The target is a co-chaperone DjlA N-terminal domain-containing protein from Candidatus Marinimicrobia.

Target sequence: MLIKYERAEDAFLAVAWAIVVADRVGSALERNFMHADVKSIALFNDYTEEEYSNMVGAMYMKANQTFLDESGVLIDERVLEMIAAVNDCLNSEDCLEVYRMAVGIACVDELCKEEIELLALLQSGLNIGETDAIEAHKEFKYMI

Starting minibinder sequence: SRSEAEIRARNLRILRNLVRQDFDAYVRVMAELGYPVNTDDPDAFIEYAAGLPNEDFRAVLYAV

This is the structural model for those sequences.
Amino acid sequence: MLIKYERAEDAFLAVAWAIVVADRVGSALERNFMHADVKSIALFNDYTEEEYSNMVGAMYMKANQTFLDESGVLIDERVLEMIAAVNDCLNSEDCLEVYRMAVGIACVDELCKEEIELLALLQSGLNIGETDAIEAHKEFKYMI
Amino acid sequence: SRSEAEIRARNLRILRNLVRQDFDAYVRVMAELGYPVNTDDPDAFIEYAAGLPNEDFRAVLYAV
Repeated sequence: MLIKYERAEDAFLAVAWAIVVADRVGSALERNFMHADVKSIALFNDYTEEEYSNMVGAMYMKANQTFLDESGVLIDERVLEMIAAVNDCLNSEDCLEVYRMAVGIACVDELCKEEIELLALLQSGLNIGETDAIEAHKEFKYMI
Repeated sequence: SRSEAEIRARNLRILRNLVRQDFDAYVRVMAELGYPVNTDDPDAFIEYAAGLPNEDFRAVLYAV
């Protein structure tokens, strides 16, 4: 199955969604932090609240249908396809920015095993060097 | 690599978004976590937080 993102916004939202669903227990606090983090990125500066809400709703609907099994668990093969599509959509600077965003969302509470594994897959698939990964984690108190 | 000033600036944008989404809810959560917010003005709180050392700022950002 080929997955393609037309806009950088869609790639960023897909990664944000994947982090939130990875632990299967996502809290309202994690969701609120996710939205606060995404809206802090320049890419999202000029959207109204309604436009942003519509983008999130549309992306979430497609992502739930594409990447979750019947039990609501991320499908490993589809996650790798998602990461490849994100890498194809984003330049290297934006790949680092989406990785930084993902680390921040994941670290808002204690990292679970699933989030640690997803961050490792993102680092590899987006070609994030070890120094850049260490720096991203320092911002949020956690070290890999 | 990104400078400390750039990291702090981004984290302040995140805090501003958290606080402005629903300040009353933010204040309630902070109080439950032992961090009482001593103003009813969200912009005053954001300006206060902007002056905090990094250790204290992380607590304010991650306490939510």

All structures and binding outcomes here are computed predictions, with no experimental measurements behind them.

## Candidate 1

Could Arg13Ile + Leu18Asn cost the starting binder some of its grip on the target?

Result: Yes, the predicted grip loosens greatly. In binder helix 1, Arg13 hydrogen-bonds to the backbone of target Ser40, while Leu18 rests against target Asn32, Phe33 and Ala36. Isoleucine's side chain cannot hydrogen-bond, and polar asparagine probably suits that largely nonpolar patch poorly. The candidate cannot be placed reliably, and the starting design remains the running best.

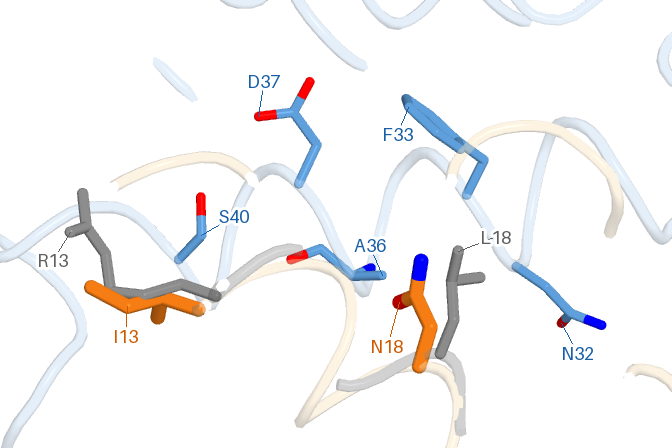
Arg13Ile + Leu18Asn overlaid on the earlier pose, with old side chains gray, new ones orange and target residues, including Phe33 and Ser40, blue. In every panel, a dashed line is a polar contact in that particular model; the discussion ignores those that don't recur across predictions.

## Candidate 2

Is binding lost with Arg13Ile + Gln21Glu?

Result: Yes, predicted binding declines sharply. Binder Gln21, in helix 1, only grazes target Asn32, His35, Ala36 and Lys39. Losing the binder's Arg13 hydrogen bond is again a suspect, but without a dependable pose, the new negative charge cannot be cleared.

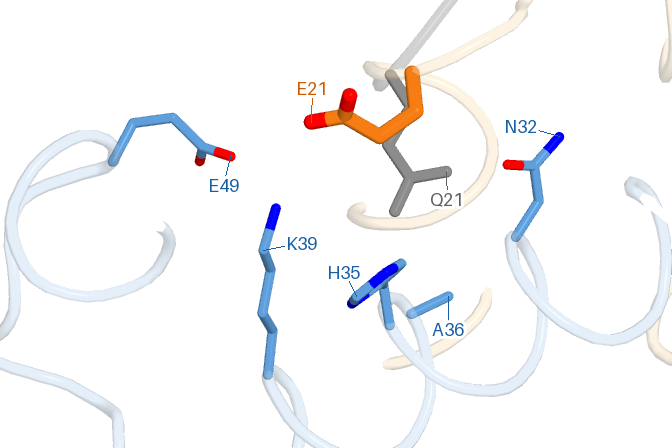
Gln21Glu overlaid on the earlier pose near target His35 and Lys39.

## Candidate 3

How is Arg10Pro + Leu61Arg + Tyr62Asp expected to bind relative to the running best?

Result: Likely much more weakly. Proline removes binder Arg10's salt bridges to target Asp37 and Glu97 and may distort helix 1. In helix 4, charges replace the side chains covering target Phe33 and Phe140. Any of these could explain why no clear binding mode emerges.

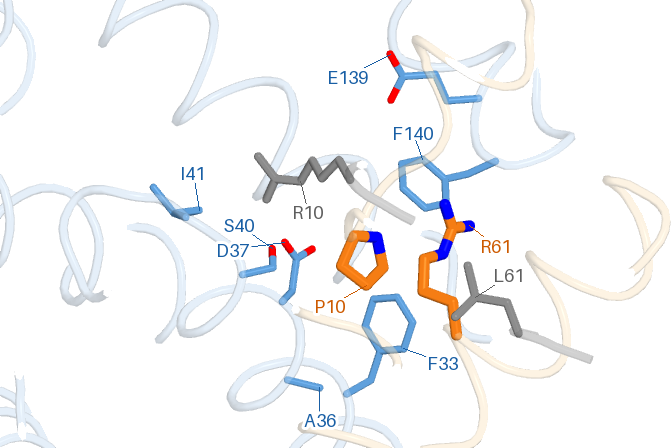
Arg10Pro + Leu61Arg overlaid on the earlier pose near target Phe33 and Asp37.

## Candidate 4

Could Arg10Val + Leu18Arg + Gln21Ser weaken the binder's grip?

Result: Yes, the modelled grip loosens greatly. Valine cannot pair with target Asp37 or Glu97, arginine brings charge to the patch around target Phe33, and serine shortens a marginal contact. The first two seem likelier causes, though the new placement is uncertain.

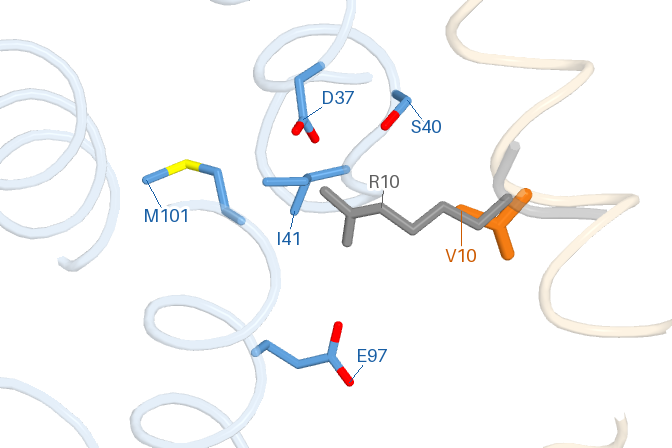
Arg10Val overlaid on the earlier pose near target Asp37 and Glu97.

## Candidate 5

Is binding lost with Ile7Ala + Phe57Trp?

Result: No, predicted binding improves, and both mutations enter the running best. In helix 1, the smaller Ala7 still touches target Glu139. In helix 4, the larger ring of Trp57 reaches target Ile144, where phenylalanine had no lasting contact.

The binder also shifts: its Asn11 hydrogen-bonds to the backbone of target Glu139, its Asn11 and Leu15 meet target Met143, and its Tyr62 leaves target Phe140. Closer engagement of the target's C-terminal end may explain the gain, though neither mutation is tested alone.

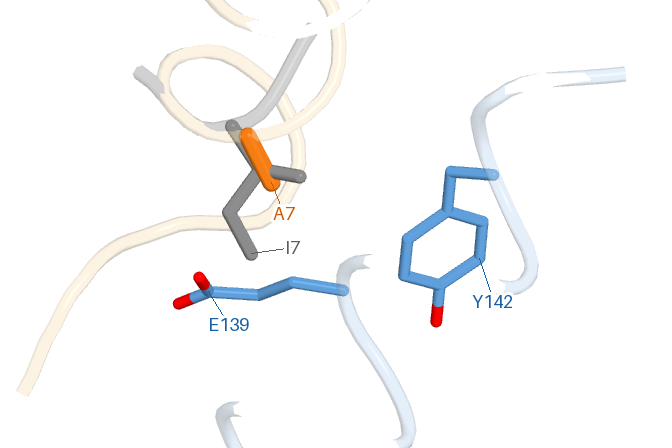
Ile7Ala beside target Glu139 and Tyr142.

## Candidate 6

What binding outcome is expected for Ile14Lys + Gln21Ser?

Result: Likely severely impaired relative to the running best. Binder Ile14, in helix 1, nestles against target Phe33, Ala36 and Asp37, and binder Gln21 now hydrogen-bonds to the target backbone at Asn32 and Ala36. The candidate's pose is unresolved, but lysine may bury a charge and serine may fall short of those bonds.

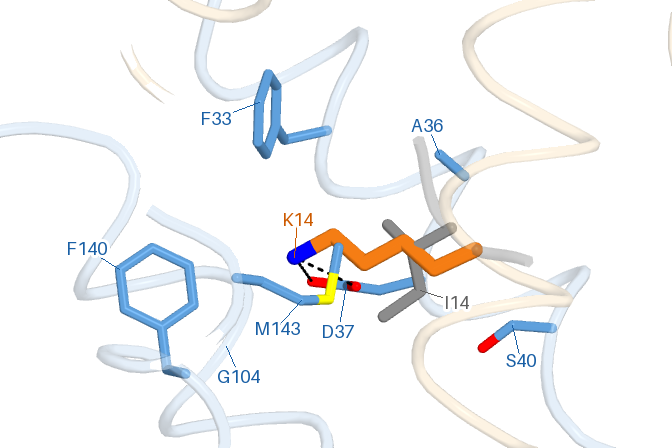
Ile14Lys beside target Phe33, Ala36 and Asp37.

## Candidate 7

Could Arg10Tyr + Arg13Asn + Ile14Leu cost the binder some grip?

Result: Yes, the predicted grip is far looser. Helix 1 gives up the charge that pairs with target Asp37 and the long side chain that reaches target Ser40. Leucine stays hydrophobic but branches differently, which may alter the fit against target Phe33. No trustworthy structure separates these effects.

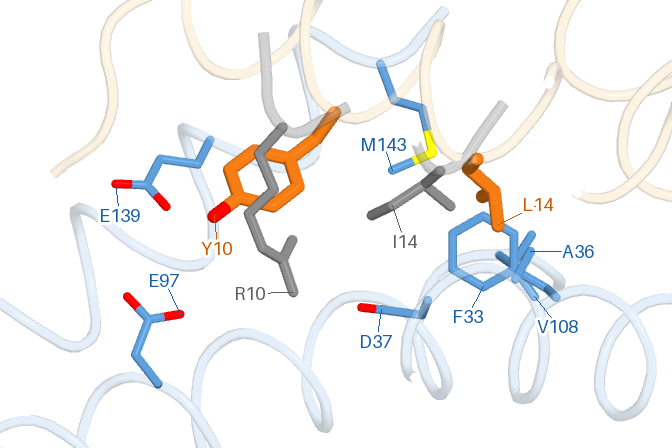
Arg10Tyr + Ile14Leu overlaid on the earlier pose near target Phe33 and Asp37.

## Candidate 8

Is binding lost with Ala7Arg + Asn17Gln + Trp57Phe?

Result: Yes, computed binding falls steeply. Binder Asn17, in helix 1, hydrogen-bonds to the backbone of target Ala36, and glutamine's extra carbon could spoil that geometry. Arginine may crowd target Glu139, while the return to phenylalanine may forfeit contact with target Ile144. The new contacts are too uncertain to tell.

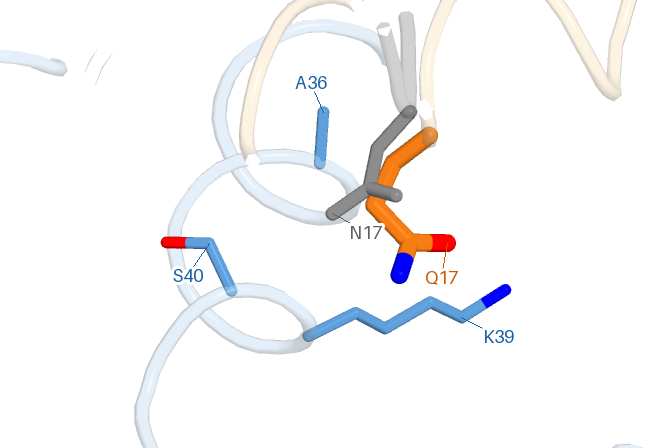
Asn17Gln beside target Ala36, Lys39 and Ser40.

## Candidate 9

How is Arg2Lys + Ile14Met expected to compare with the running best?

Result: Binding is likely much impaired. Binder Arg2, early in helix 1, pairs with target Glu97, and lysine keeps that positive charge. Suspicion therefore leans toward flexible methionine replacing compact isoleucine against target Phe33, although no settled pose confirms it.

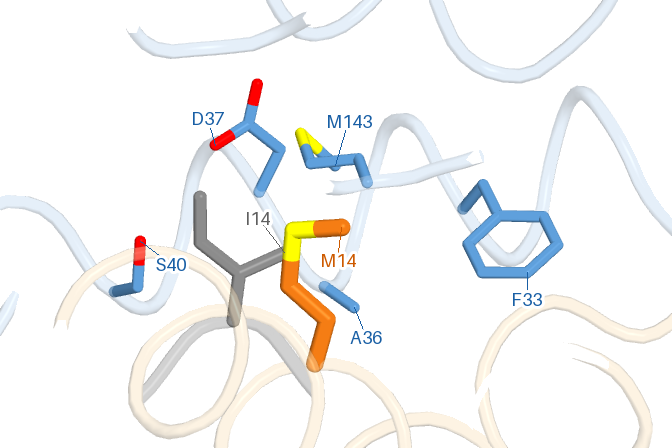
Ile14Met beside target Phe33, Ala36 and Asp37.

## Candidate 10

Could Glu4Lys + Leu18Ala loosen the binder's hold?

Result: Yes, the predicted hold weakens greatly. Binder Glu4, in helix 1, hydrogen-bonds to target Tyr142, and lysine reverses its charge. Alanine removes most of the side chain covering target Phe33 and Ala36, perhaps leaving a gap. The candidate finds no well-defined position.

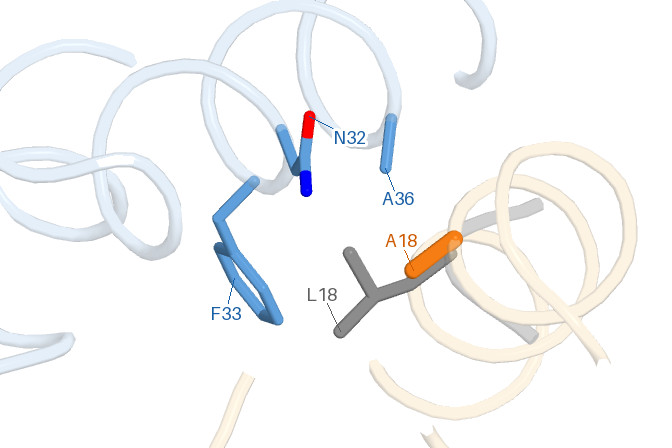
Leu18Ala beside target Asn32, Phe33 and Ala36.

## Candidate 11

Is binding lost with Asn11Val + Leu15Arg + Tyr62Arg?

Result: No, binding is predicted to improve, and all three mutations carry forward. Binder position 11 gives up its bond to the backbone of target Glu139, but valine lies against target Tyr142 and Met143. One helical turn along, position 15 trades contact with target Met143 for a hydrogen bond to the backbone of target Tyr142.

Binder Arg62 only brushes target Ile144, abandoning tyrosine's contacts with target Leu29, Val108 and Asp109. Elsewhere, binder Arg58 gains a bond to the backbone of target Ile144, and binder Gln21 settles against target Ala36. Together, the mutations may better match the nonpolar side chains and available backbone at the target's C-terminal end.

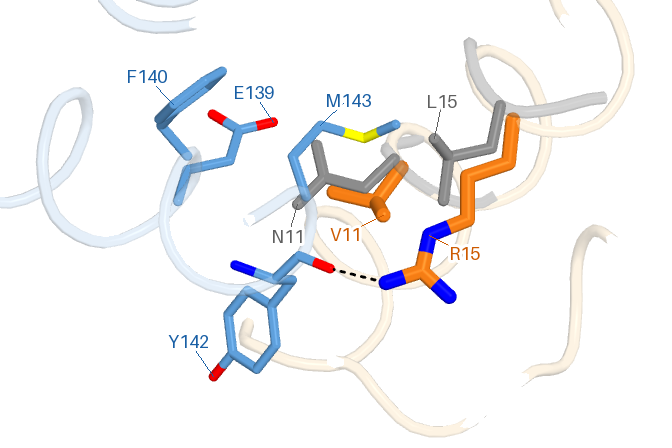
Asn11Val + Leu15Arg beside target Glu139, Tyr142 and Met143.

## Candidate 12

What binding outcome is expected for Arg10Ile + Arg58Tyr?

Result: Likely far weaker than the running best. Isoleucine cannot form the salt bridge to target Asp37, and in helix 4 a rigid tyrosine may miss arginine's bond to the backbone of target Ile144. Where this candidate sits is unclear.

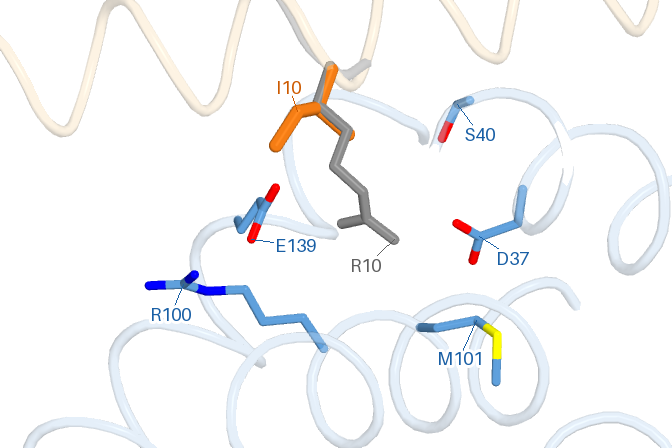
Arg10Ile overlaid on the earlier pose near target Asp37 and Glu139.

## Candidate 13

Could Arg2Glu + Trp57Phe cost the binder some grip?

Result: No, the predicted grip stays about as before, and the running best is unchanged. Neither new residue holds a lasting contact. Salt bridges to target Glu97 and Glu139 disappear, as do a bond to the backbone of target Met143 and binder Leu18's contact with target Asn32. These appear dispensable here, though relief of repulsion from target Arg100 may offset the losses.

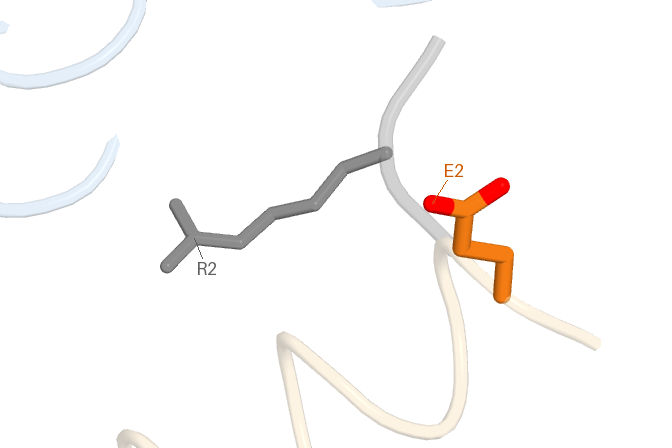
Arg2Glu with the old binder overlaid on the new pose and no target residue near enough to draw.

## Candidate 14

Is binding lost with Arg10Glu + Asn54Ser?

Result: Yes, predicted binding drops sharply. Glutamate would face target Asp37 with a like charge, plausibly turning attraction into repulsion. Serine also shortens a helix 4 residue that touches target Tyr142. No reliable arrangement emerges to distinguish the two.

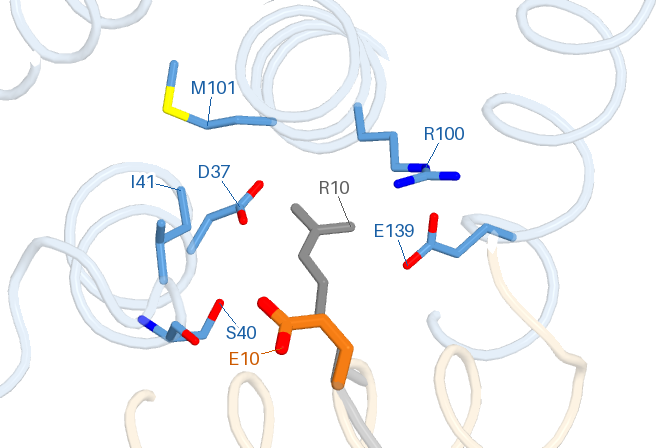
Arg10Glu overlaid on the earlier pose near target Asp37 and Glu139.

## Candidate 15

How is Arg15Trp + Gln21Asn expected to bind relative to the running best?

Result: Likely more weakly. Binder Trp15 leans on target Met143 but lacks arginine's bond to the backbone of target Tyr142. The shorter Asn21 loses the backbone bonds to target Asn32 and Ala36, and binder Leu61 leaves target Leu29. The new packing apparently does not repay these losses.

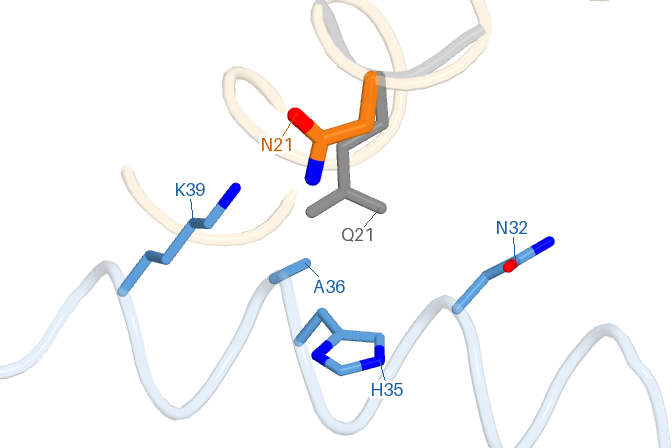
Gln21Asn beside target Asn32, Ala36 and Lys39.

## Candidate 16

Could Arg2Tyr + Asn17Asp + Arg58Lys weaken the binder's grip?

Result: Yes, the computed grip loosens greatly. Tyrosine removes salt bridges that seemed expendable in candidate 13. More plausibly, aspartate cannot donate a hydrogen bond to the backbone of target Ala36, or lysine fits target Ile144 less well. The pose is too doubtful to decide.

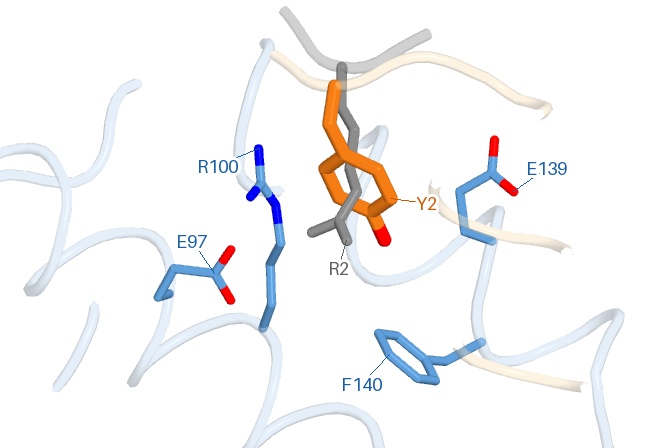
Arg2Tyr beside target Glu97, Arg100 and Glu139.

## Candidate 17

Is binding lost with Arg10Glu + Asn17Arg + Leu61Ala?

Result: Yes, modelled binding declines severely, leaving no convincing placement. The charge facing target Asp37 is again reversed, bulky arginine may crowd target Ala36, and alanine probably cannot reach target Leu29 as leucine does.

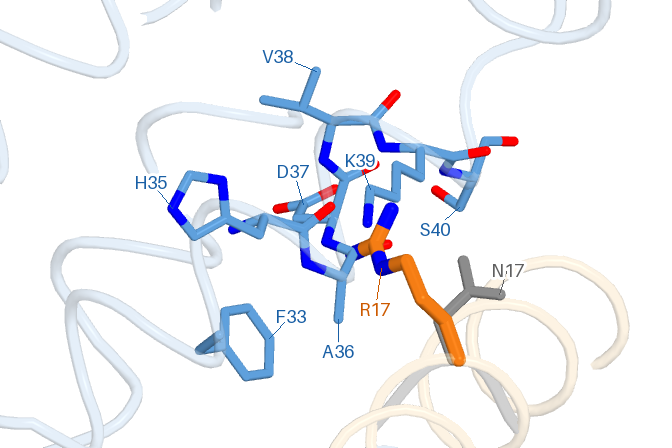
Asn17Arg overlaid on the earlier pose near target Ala36 and Lys39.

## Candidate 18

What binding outcome is expected for Glu6Arg + Leu61Tyr?

Result: Likely improved, and both mutations join the running best. In helix 1, Glu6 had no stable partner, whereas Arg6 forms a salt bridge with target Glu139 and lies against target Arg100 despite their like charges. Binder Tyr61 keeps the contact with target Leu29 and extends its ring to target Val108 and Ile144.

Binder Arg10 gains packing and a backbone hydrogen bond with target Arg100, while binder Arg2 leaves target Glu97 and Arg100. The new charge pairing, the wider hydrophobic coverage or both could account for the gain.

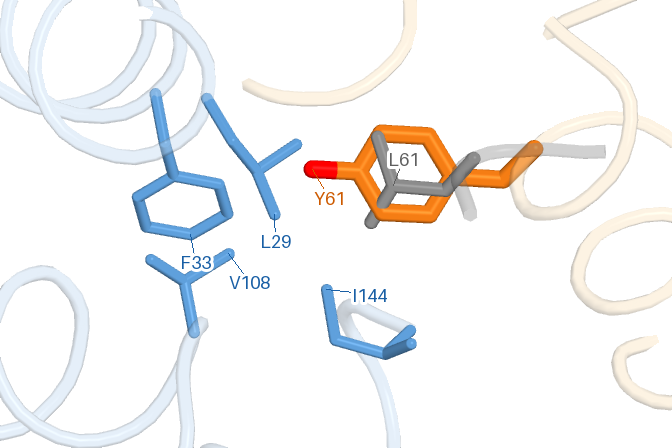
Leu61Tyr beside target Leu29, Phe33, Val108 and Ile144.

## Candidate 19

Could Arg10Lys + Arg13Ala + Leu18Ile cost the binder some grip?

Result: Yes, the predicted grip loosens greatly. Binder Lys10 pairs with target Asp37 and Glu97 and bonds to target Ser40, but lacks arginine's contacts with target Arg100, Glu139 and Met143. Binder Ala13 loses the backbone bond to target Ser40, while Ile18 still covers target Phe33 and Ala36.

Binder Arg6 also loses its packing on target Arg100 and its salt bridge, and binder Val11 leaves target Tyr142. Keeping a positive charge at position 10 is apparently not enough in this combination.

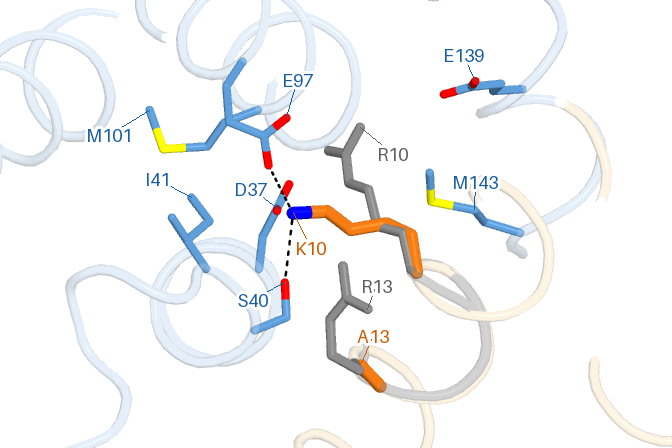
Arg10Lys + Arg13Ala beside target Asp37, Ser40 and Glu97.

## The overall best

Candidate 18 is the best design, predicted to bind far better than the start. It carries Glu6Arg + Ile7Ala + Asn11Val + Leu15Arg + Phe57Trp + Leu61Tyr + Tyr62Arg.

Its sequence: SRSEARARARVLRIRRNLVRQDFDAYVRVMAELGYPVNTDDPDAFIEYAAGLPNEDWRAVYRAV

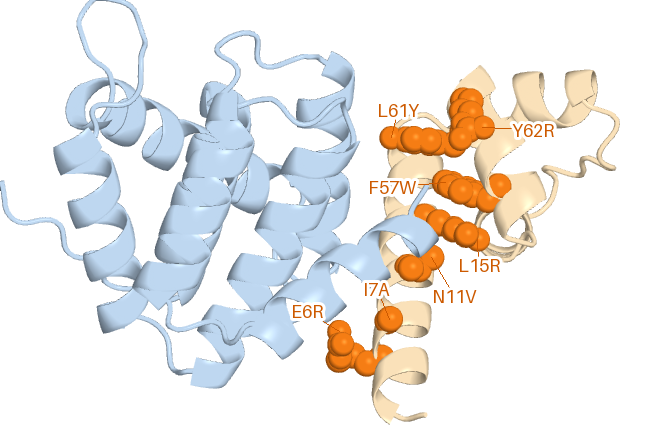
The final complex, with the target pale blue, the binder pale orange and side chains that differ from the start as orange spheres.

## What does this target want from a binder?

The predictions favor an interface carried by helix 1, with Arg10 bridging target Asp37 and Glu139, and hydrophobic Ile14 and Leu18 covering target Phe33. Around them, the binder's Arg13, Asn17 and Gln21 supply hydrogen-bond donors of suitable length for the target backbone.

Toward the target's C-terminal end, they favor a binder with a positive residue at 6, a small one at 7, a nonpolar one at 11 and a long donor at 15. In helix 4, Arg58 and aromatic Tyr61 meet target Ile144. Binder positions 2 and 57 appear more tolerant.

They argue against replacing binder Arg10 or Arg13, charging or reshaping positions 14 and 18, and changing the length or charge of positions 17 and 21. Every candidate combines mutations, so each of these preferences remains an inference.